# Changing a nanobody against a bacterial glutaredoxin family protein

The target is a bacterial glutaredoxin family protein: MKSKVTIYSRHGCHLCDVMKDQVVQIQSDLQFTIEIIYIDKNIELEEKYGEQVPVIMIDGDIHDFFKLNETRFRKALTS

The starting nanobody, numbered sequentially along its chain: QVQLQESGGGLVQPGGSLRLSCAASGTTVSLDNMGWYRQAPGKERELVASILKDGYEYYAESVEGRFTISRDNVKNTLYLQMNSLKPEDTAMYYCRDHDTGSWGQGTQVTVSS

In silico complex, binder last:
Amino acid sequence: MKSKVTIYSRHGCHLCDVMKDQVVQIQSDLQFTIEIIYIDKNIELEEKYGEQVPVIMIDGDIHDFFKLNETRFRKALTS
Amino acid sequence: QVQLQESGGGLVQPGGSLRLSCAASGTTVSLDNMGWYRQAPGKERELVASILKDGYEYYAESVEGRFTISRDNVKNTLYLQMNSLKPEDTAMYYCRDHDTGSWGQGTQVTVSS
């Protein structure tokens, strides 16, 4: 089964855009699906993730936020 | 489901140290994804340090090398060791459970110049 990578993002967020681009580039080498969830105008998601975006999850577990450690991310997906 | 209570704040001189504690309570307590935040007067709340399920630690650049996050799963307590404190570290400090979104009530740290 392929891992599911989820990114919580906000529109106009530079760090979010950097992380999304980085994950897409890694996807050329590794097999996983990407889901992008925007927290904009969602009070519950803004309360939960608004001070952490971007947040990246692997199979529902928080993996990283703000900046993606690529070596650690690749290791998590190949284990 | 998880209740968080910080302690260990206080008044300290520049260069001093403090150790903050965050006691987690509930029937099934997990410290898998935890963080420390701070909010200084007139500033937005910011992430200071976090520790993830696999033990990976993140530190804000402003505190790296001076602060250490740790947890004790027997005592269900998260810690923040703060060394070489500076006046700009003055803030209300909060612990947070990143899986549930729960916040503690906060503990004040004041570094007097």

All structures and binding effects here are computed, and however plausible they look, none has been measured.

Mutant 1. p.Asp54Glu + p.Tyr58Leu makes predicted binding much weaker. In the parent, these CDR2 residues both meet the target: Asp54 forms a salt bridge with its Arg72, and Tyr58 rests on its Phe66. The mutant has no reliable pose. A longer acid or a lost aromatic ring could be responsible, and the starting design remains the parent.

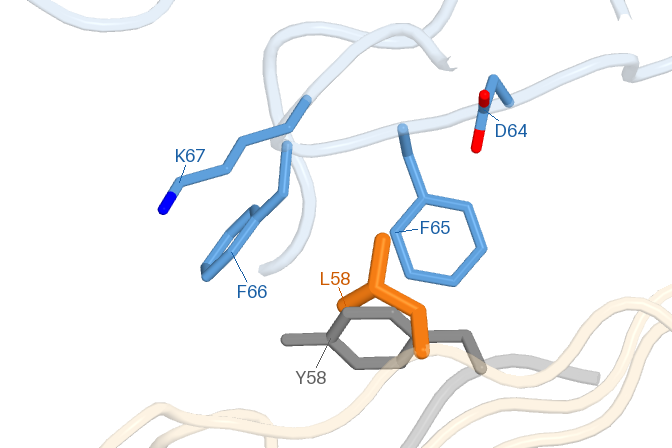
p.Tyr58Leu near target Phe65 and Phe66, with the old side chain in gray, the new one in orange and target residues in blue. The close-ups each come from a single predicted structure, whose polar contacts are dashed; only those that persist from model to model count as bonds in the text.

Mutant 2. Model output for p.Asp54Phe: severely impaired binding to the target. Phenylalanine has no charge with which to replace the salt bridge to target Arg72, and no convincing complex emerges. This lone change suggests that the charge pair matters, so the parent keeps Asp54.

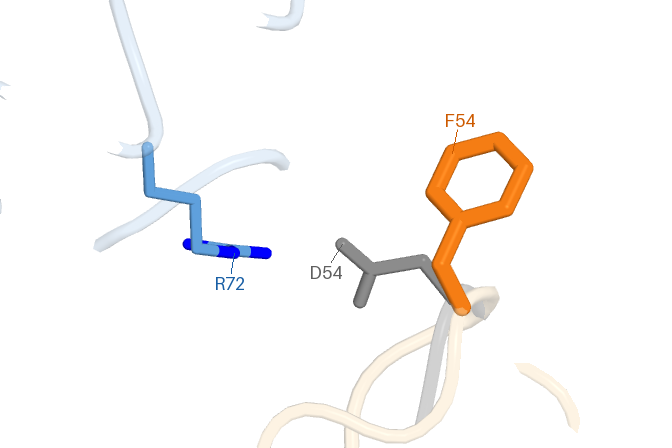
p.Asp54Phe laid onto the parent's pose, beside target Arg72.

Mutant 3. p.Tyr58Trp + p.Gly101Tyr improves predicted binding. Trp58 keeps the contact with target Phe66, using a broader ring. In CDR3, Gly101 only grazed target Lys48, whereas Tyr101 lies against Lys48 and Tyr49 and hydrogen bonds to the latter. The binder's Asp99 loses a backbone hydrogen bond to Lys48. Added contact surface probably outweighs that loss, though neither change can take the credit alone. This mutant becomes the parent.

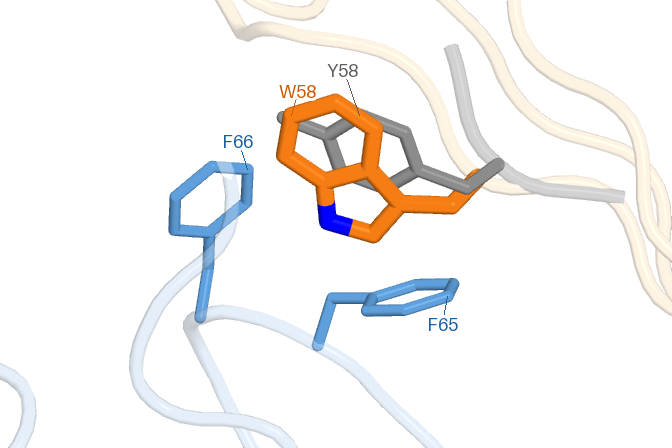
p.Tyr58Trp with target Phe65 and Phe66.

Mutant 4. The binder with p.Asp54Glu + p.Asp99Met is expected to bind the target far less avidly than the parent. Asp54 was paired with target Arg72, while Asp99 in CDR3 only brushed target Ile62. The mutant cannot be placed with confidence and is dropped. Glu54 is common to this mutant and the first, hinting that length matters as well as charge, but each includes a second change.

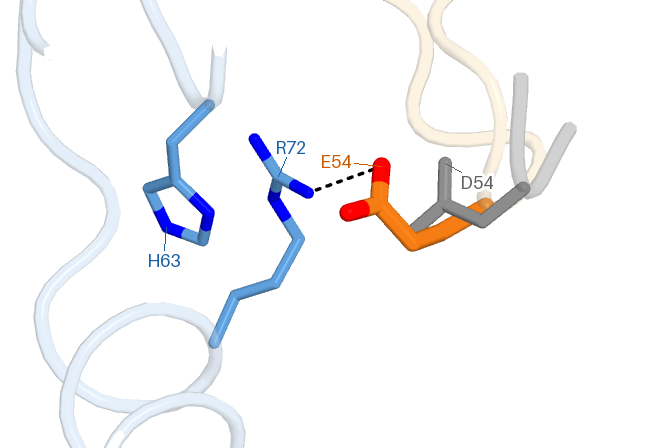
p.Asp54Glu near target His63 and Arg72.

Mutant 5. p.Asp54Lys makes computed binding much weaker, and the parent stays. It puts a positive charge where the acid paired with target Arg72, and no dependable pose results. Attraction has presumably turned into repulsion.

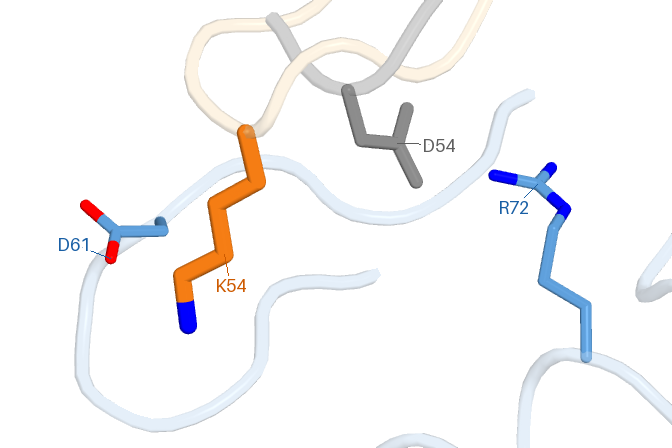
p.Asp54Lys with target Asp61 and Arg72.

Mutant 6. Model output for p.Asn33Tyr: greatly impaired binding to the target. Asn33, in CDR1, sits against target Ile62. A tyrosine might seem a good partner for that hydrophobic side chain, but the mutant has no credible pose and is set aside. The ring may be too bulky for the space.

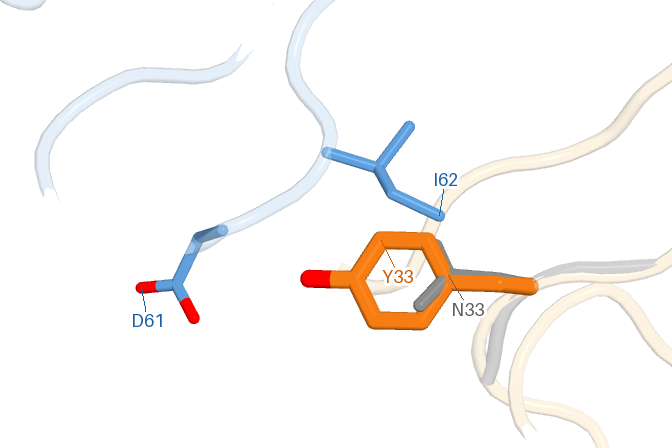
p.Asn33Tyr laid onto the parent's pose, near target Asp61 and Ile62.

Mutant 7. p.Trp58Phe + p.Arg96Asn weakens predicted binding, so neither change is kept. Trp58 leaned on target Phe66, but the smaller Phe58 makes no lasting contact. Arg96, in CDR3, hydrogen bonded to the backbone of the target's helical Glu47 and Lys48, whereas the shorter Asn96 bonds to target Gln52 instead. Either loss could contribute.

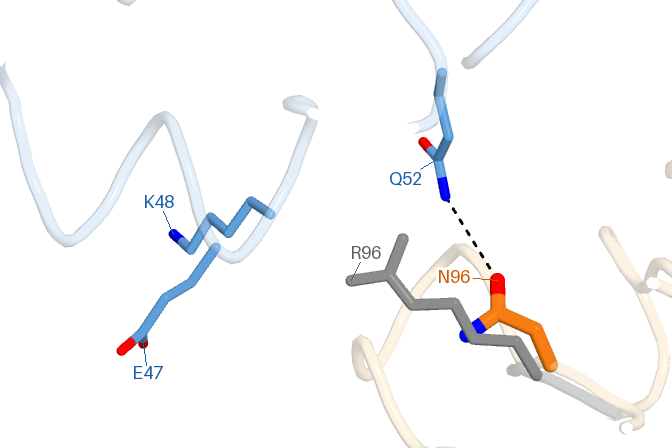
p.Arg96Asn with target Glu47, Lys48 and Gln52.

Mutant 8. The binder with p.Arg96Glu should, by prediction, bind the target less avidly than the parent, which is retained. Glu96 gives up the backbone bonds to target Glu47 and Lys48 and only skims Gln52. Elsewhere, binder Leu52 gains contact with target Ile62, while framework Trp103 loses contact with target Glu51. Arginine probably suits this site because it is long and donates hydrogen bonds to backbone carbonyls, which a carboxylate cannot do.

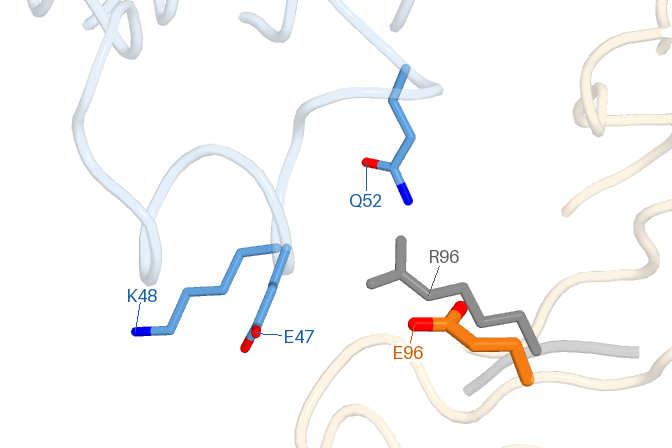
p.Arg96Glu with target Glu47, Lys48 and Gln52.

Mutant 9. p.Tyr56Glu + p.Trp58Val makes modelled binding much weaker. Two CDR2 rings go at once: Tyr56, which lay along target Arg72, and Trp58, which covered target Phe66. Although glutamate could in principle pair with the arginine, no trustworthy pose appears. The blame cannot be divided, and the parent keeps both rings.

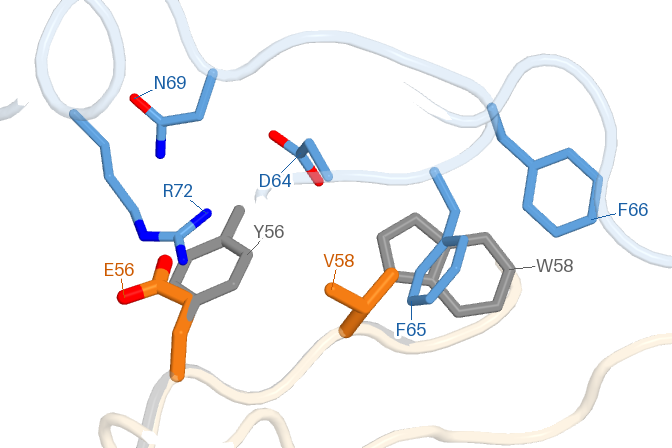
p.Tyr56Glu + p.Trp58Val laid onto the parent's pose, near target Phe65, Phe66 and Arg72.

Mutant 10. Model output for p.His98Met: greatly improved binding to the target. In the parent, His98 of CDR3 makes only glancing contact with target Gln52 and Ile62. Met98 settles against target Phe65, and binder Lys53 regains a salt bridge with target Asp61 that the starting design had. A flexible, nonpolar side chain likely fits the aromatic surface better than a polar ring does. This mutant is the new parent.

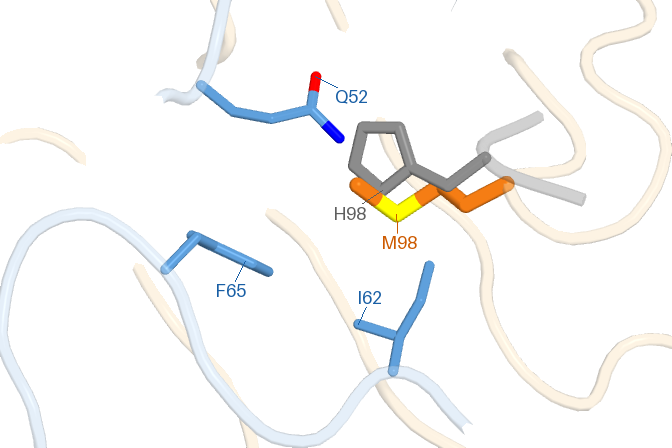
p.His98Met with target Gln52, Ile62 and Phe65.

Mutant 11. p.Ser50Asp sharply weakens predicted binding and is discarded. Ser50, in CDR2, sits against target Phe65, and with aspartate there the complex has no convincing arrangement. Burying a charge against a hydrophobic ring is a likely cost.

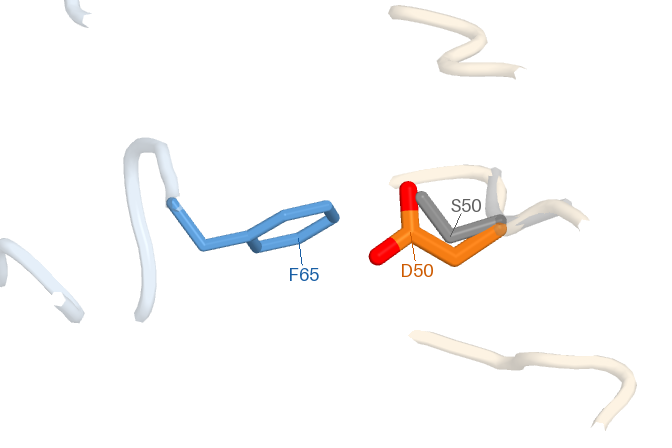
p.Ser50Asp laid onto the parent's pose, beside target Phe65.

Mutant 12. The binder with p.Trp58Tyr + p.Tyr101Glu is expected to bind the target less avidly than the parent, which stands. Trp58 spans target Phe65 and Phe66 in this parent, while Tyr58 reaches only Phe66. Glu101 keeps contact with target Lys48 and adds a salt bridge to it, but loses the packing and hydrogen bond with Tyr49. Binder Tyr56 gains a hydrogen bond to target Asn69. The new polar contacts apparently do not repay the lost aromatic ones.

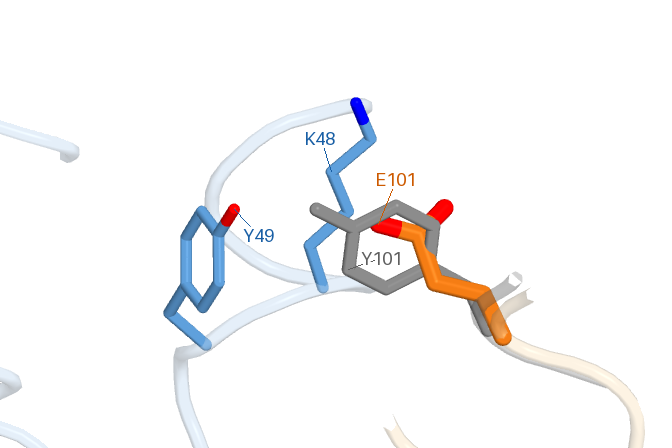
p.Tyr101Glu with target Lys48 and Tyr49.

Mutant 13. p.Leu52Val makes predicted binding much weaker and is not carried forward. Leu52, in CDR2, nestles against target Ile62 and Phe65, whereas the shorter valine only grazes those two, His63 and Arg72. Binder Leu47 and Trp58 also lose their hold on Phe65. Leucine's reach seems to support the whole hydrophobic cluster.

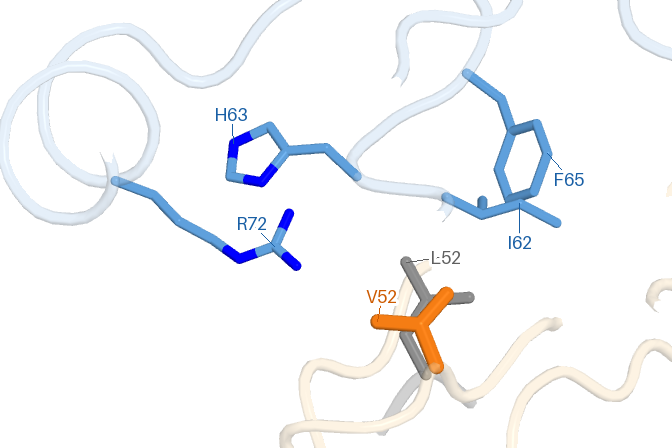
p.Leu52Val with target Ile62, His63, Phe65 and Arg72.

Mutant 14. Model output for p.Asp54Phe, now in the parent carrying Trp58, Met98 and Tyr101: severely impaired binding to the target. The salt bridge to target Arg72 disappears, and Phe54 finds no stable contact in exchange. Better packing elsewhere does not seem to make the acid dispensable, and Asp54 stays.

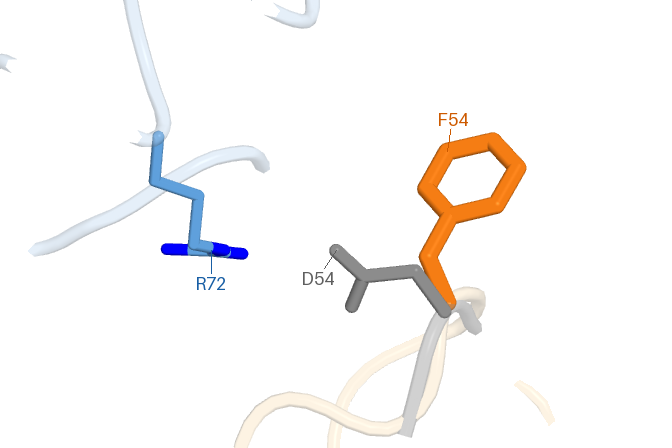
p.Asp54Phe beside target Arg72.

Mutant 15. p.Tyr56Asn weakens predicted binding, leaving the parent in place. Asn56 still touches target Arg72, but has no ring to lay against its positive charge. Around target Asp61, binder Asn33 gains a hydrogen bond and Lys53 packs closer, while Asp99 brings an unfavorable like charge nearby. Binder Arg45 loses packing with target Glu51, as does Leu52 with target Phe65. The tyrosine may help set the overall pose.

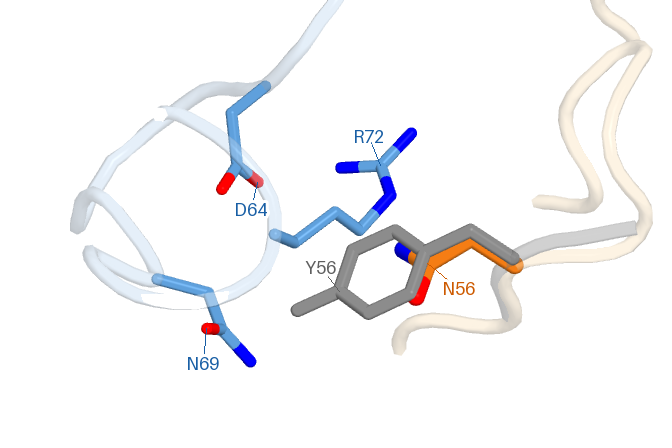
p.Tyr56Asn with target Asp64, Asn69 and Arg72.

Mutant 16. The binder with p.Asn33Asp + p.Asp54Gly is predicted to bind the target far less avidly than the parent, and is dropped. Asp33 only brushes target Ile62, as Asn33 does in this parent. Gly54 makes no steady contact, so the bridge to target Arg72 is gone, and binder Lys53 loses its bridge to target Asp61 too. Removing Asp54 is the likelier cause, though the new charge at 33 may contribute.

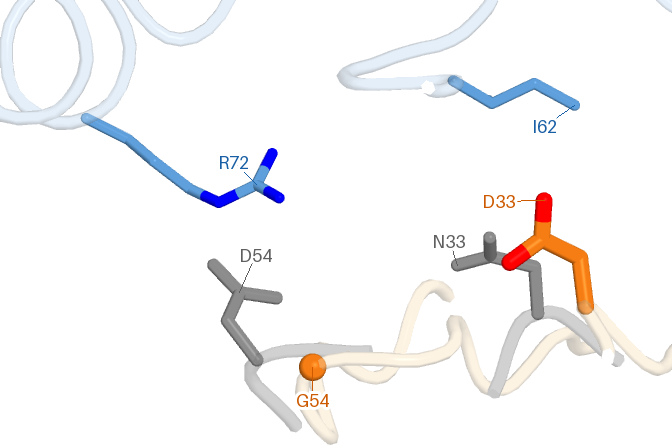
p.Asn33Asp + p.Asp54Gly with target Ile62 and Arg72.

Mutant 17. p.Tyr101Phe makes predicted binding stronger, and this mutant becomes the parent. The ring still lies against target Lys48 and Tyr49, while the hydroxyl and the hydrogen bond to Tyr49 are gone. That suggests the ring is the useful part, but the contacts do not explain why losing the hydroxyl helps.

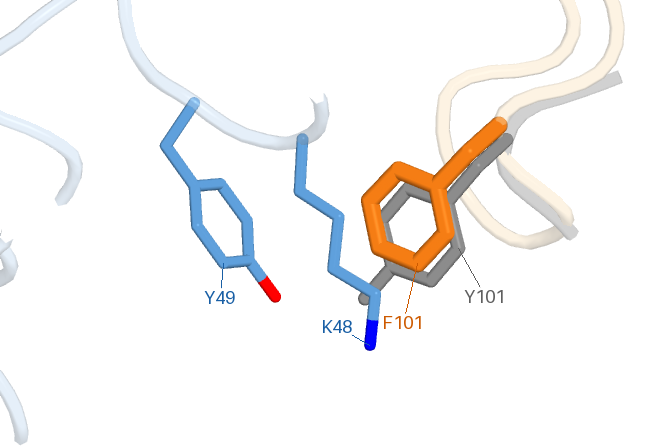
p.Tyr101Phe with target Lys48 and Tyr49.

Mutant 18. Model output for p.Asp54Phe in the Phe101 parent: severely impaired binding to the target. Once again, the bridge to target Arg72 is traded for a ring with no consistent partner, and the parent keeps its aspartate.

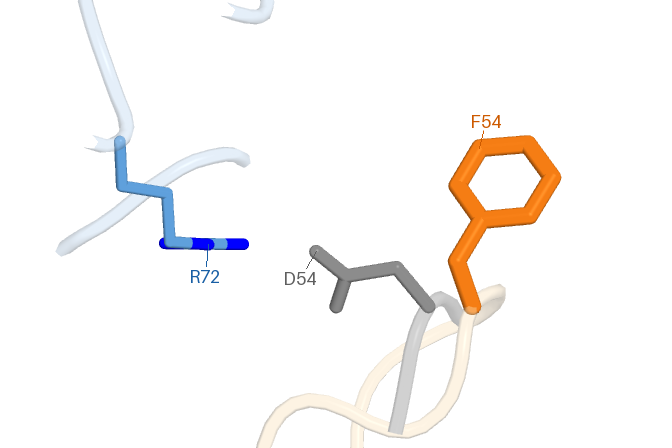
p.Asp54Phe near target Arg72.

Mutant 19. p.Asn33Leu + p.Tyr56Lys sharply weakens predicted binding and is discarded. Asn33 lightly touched target Ile62, and Tyr56 lay along target Arg72. The mutant has no reliable pose. Lysine beside arginine could be repulsive, but a contribution from Leu33 cannot be excluded.

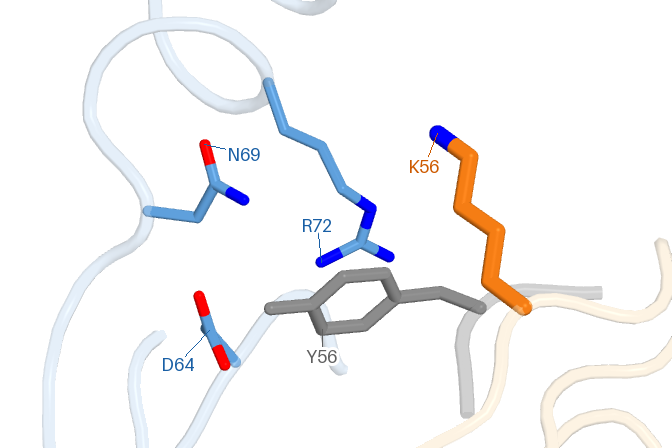
p.Tyr56Lys laid onto the parent's pose, near target Asp64, Asn69 and Arg72.

The best design overall is mutant 17, which differs from the start by p.Tyr58Trp + p.His98Met + p.Gly101Phe. It is predicted to bind far better than the starting nanobody, through a confidently modelled interface.

Its sequence is: QVQLQESGGGLVQPGGSLRLSCAASGTTVSLDNMGWYRQAPGKERELVASILKDGYEWYAESVEGRFTISRDNVKNTLYLQMNSLKPEDTAMYYCRDMDTFSWGQGTQVTVSS

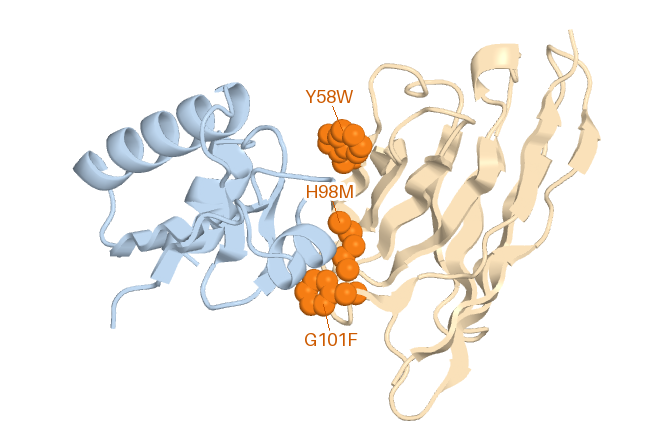
The final complex, with the target in pale blue, the binder in pale orange and the side chains that differ from the start as orange spheres.

For this target, the predictions favor close, uncharged packing around its Ile62, Phe65 and Phe66. The binder supplies this with Leu47, a small Ser50, a full-length Leu52, a flexible Met98 and a broad Trp58, although position 58 is never changed alone. A second patch, target Lys48 and Tyr49, favors an aromatic ring at binder position 101, with phenylalanine ahead of tyrosine.

Around that packing, the predictions favor specific polar partners. Target Arg72 takes the short acid Asp54 and the ring of Tyr56, and the backbone of target Glu47 and Lys48 takes the long donor Arg96. The final model also pairs binder Lys53 with target Asp61, framework Arg45 and Trp103 with target Glu51, and framework Tyr37 with target Gln52, though no mutant changes those positions.

The predictions argue against replacing Asp54, putting an acid at 50 or 96, shortening Leu52, giving up the ring at 56 or placing a bulky ring at 33.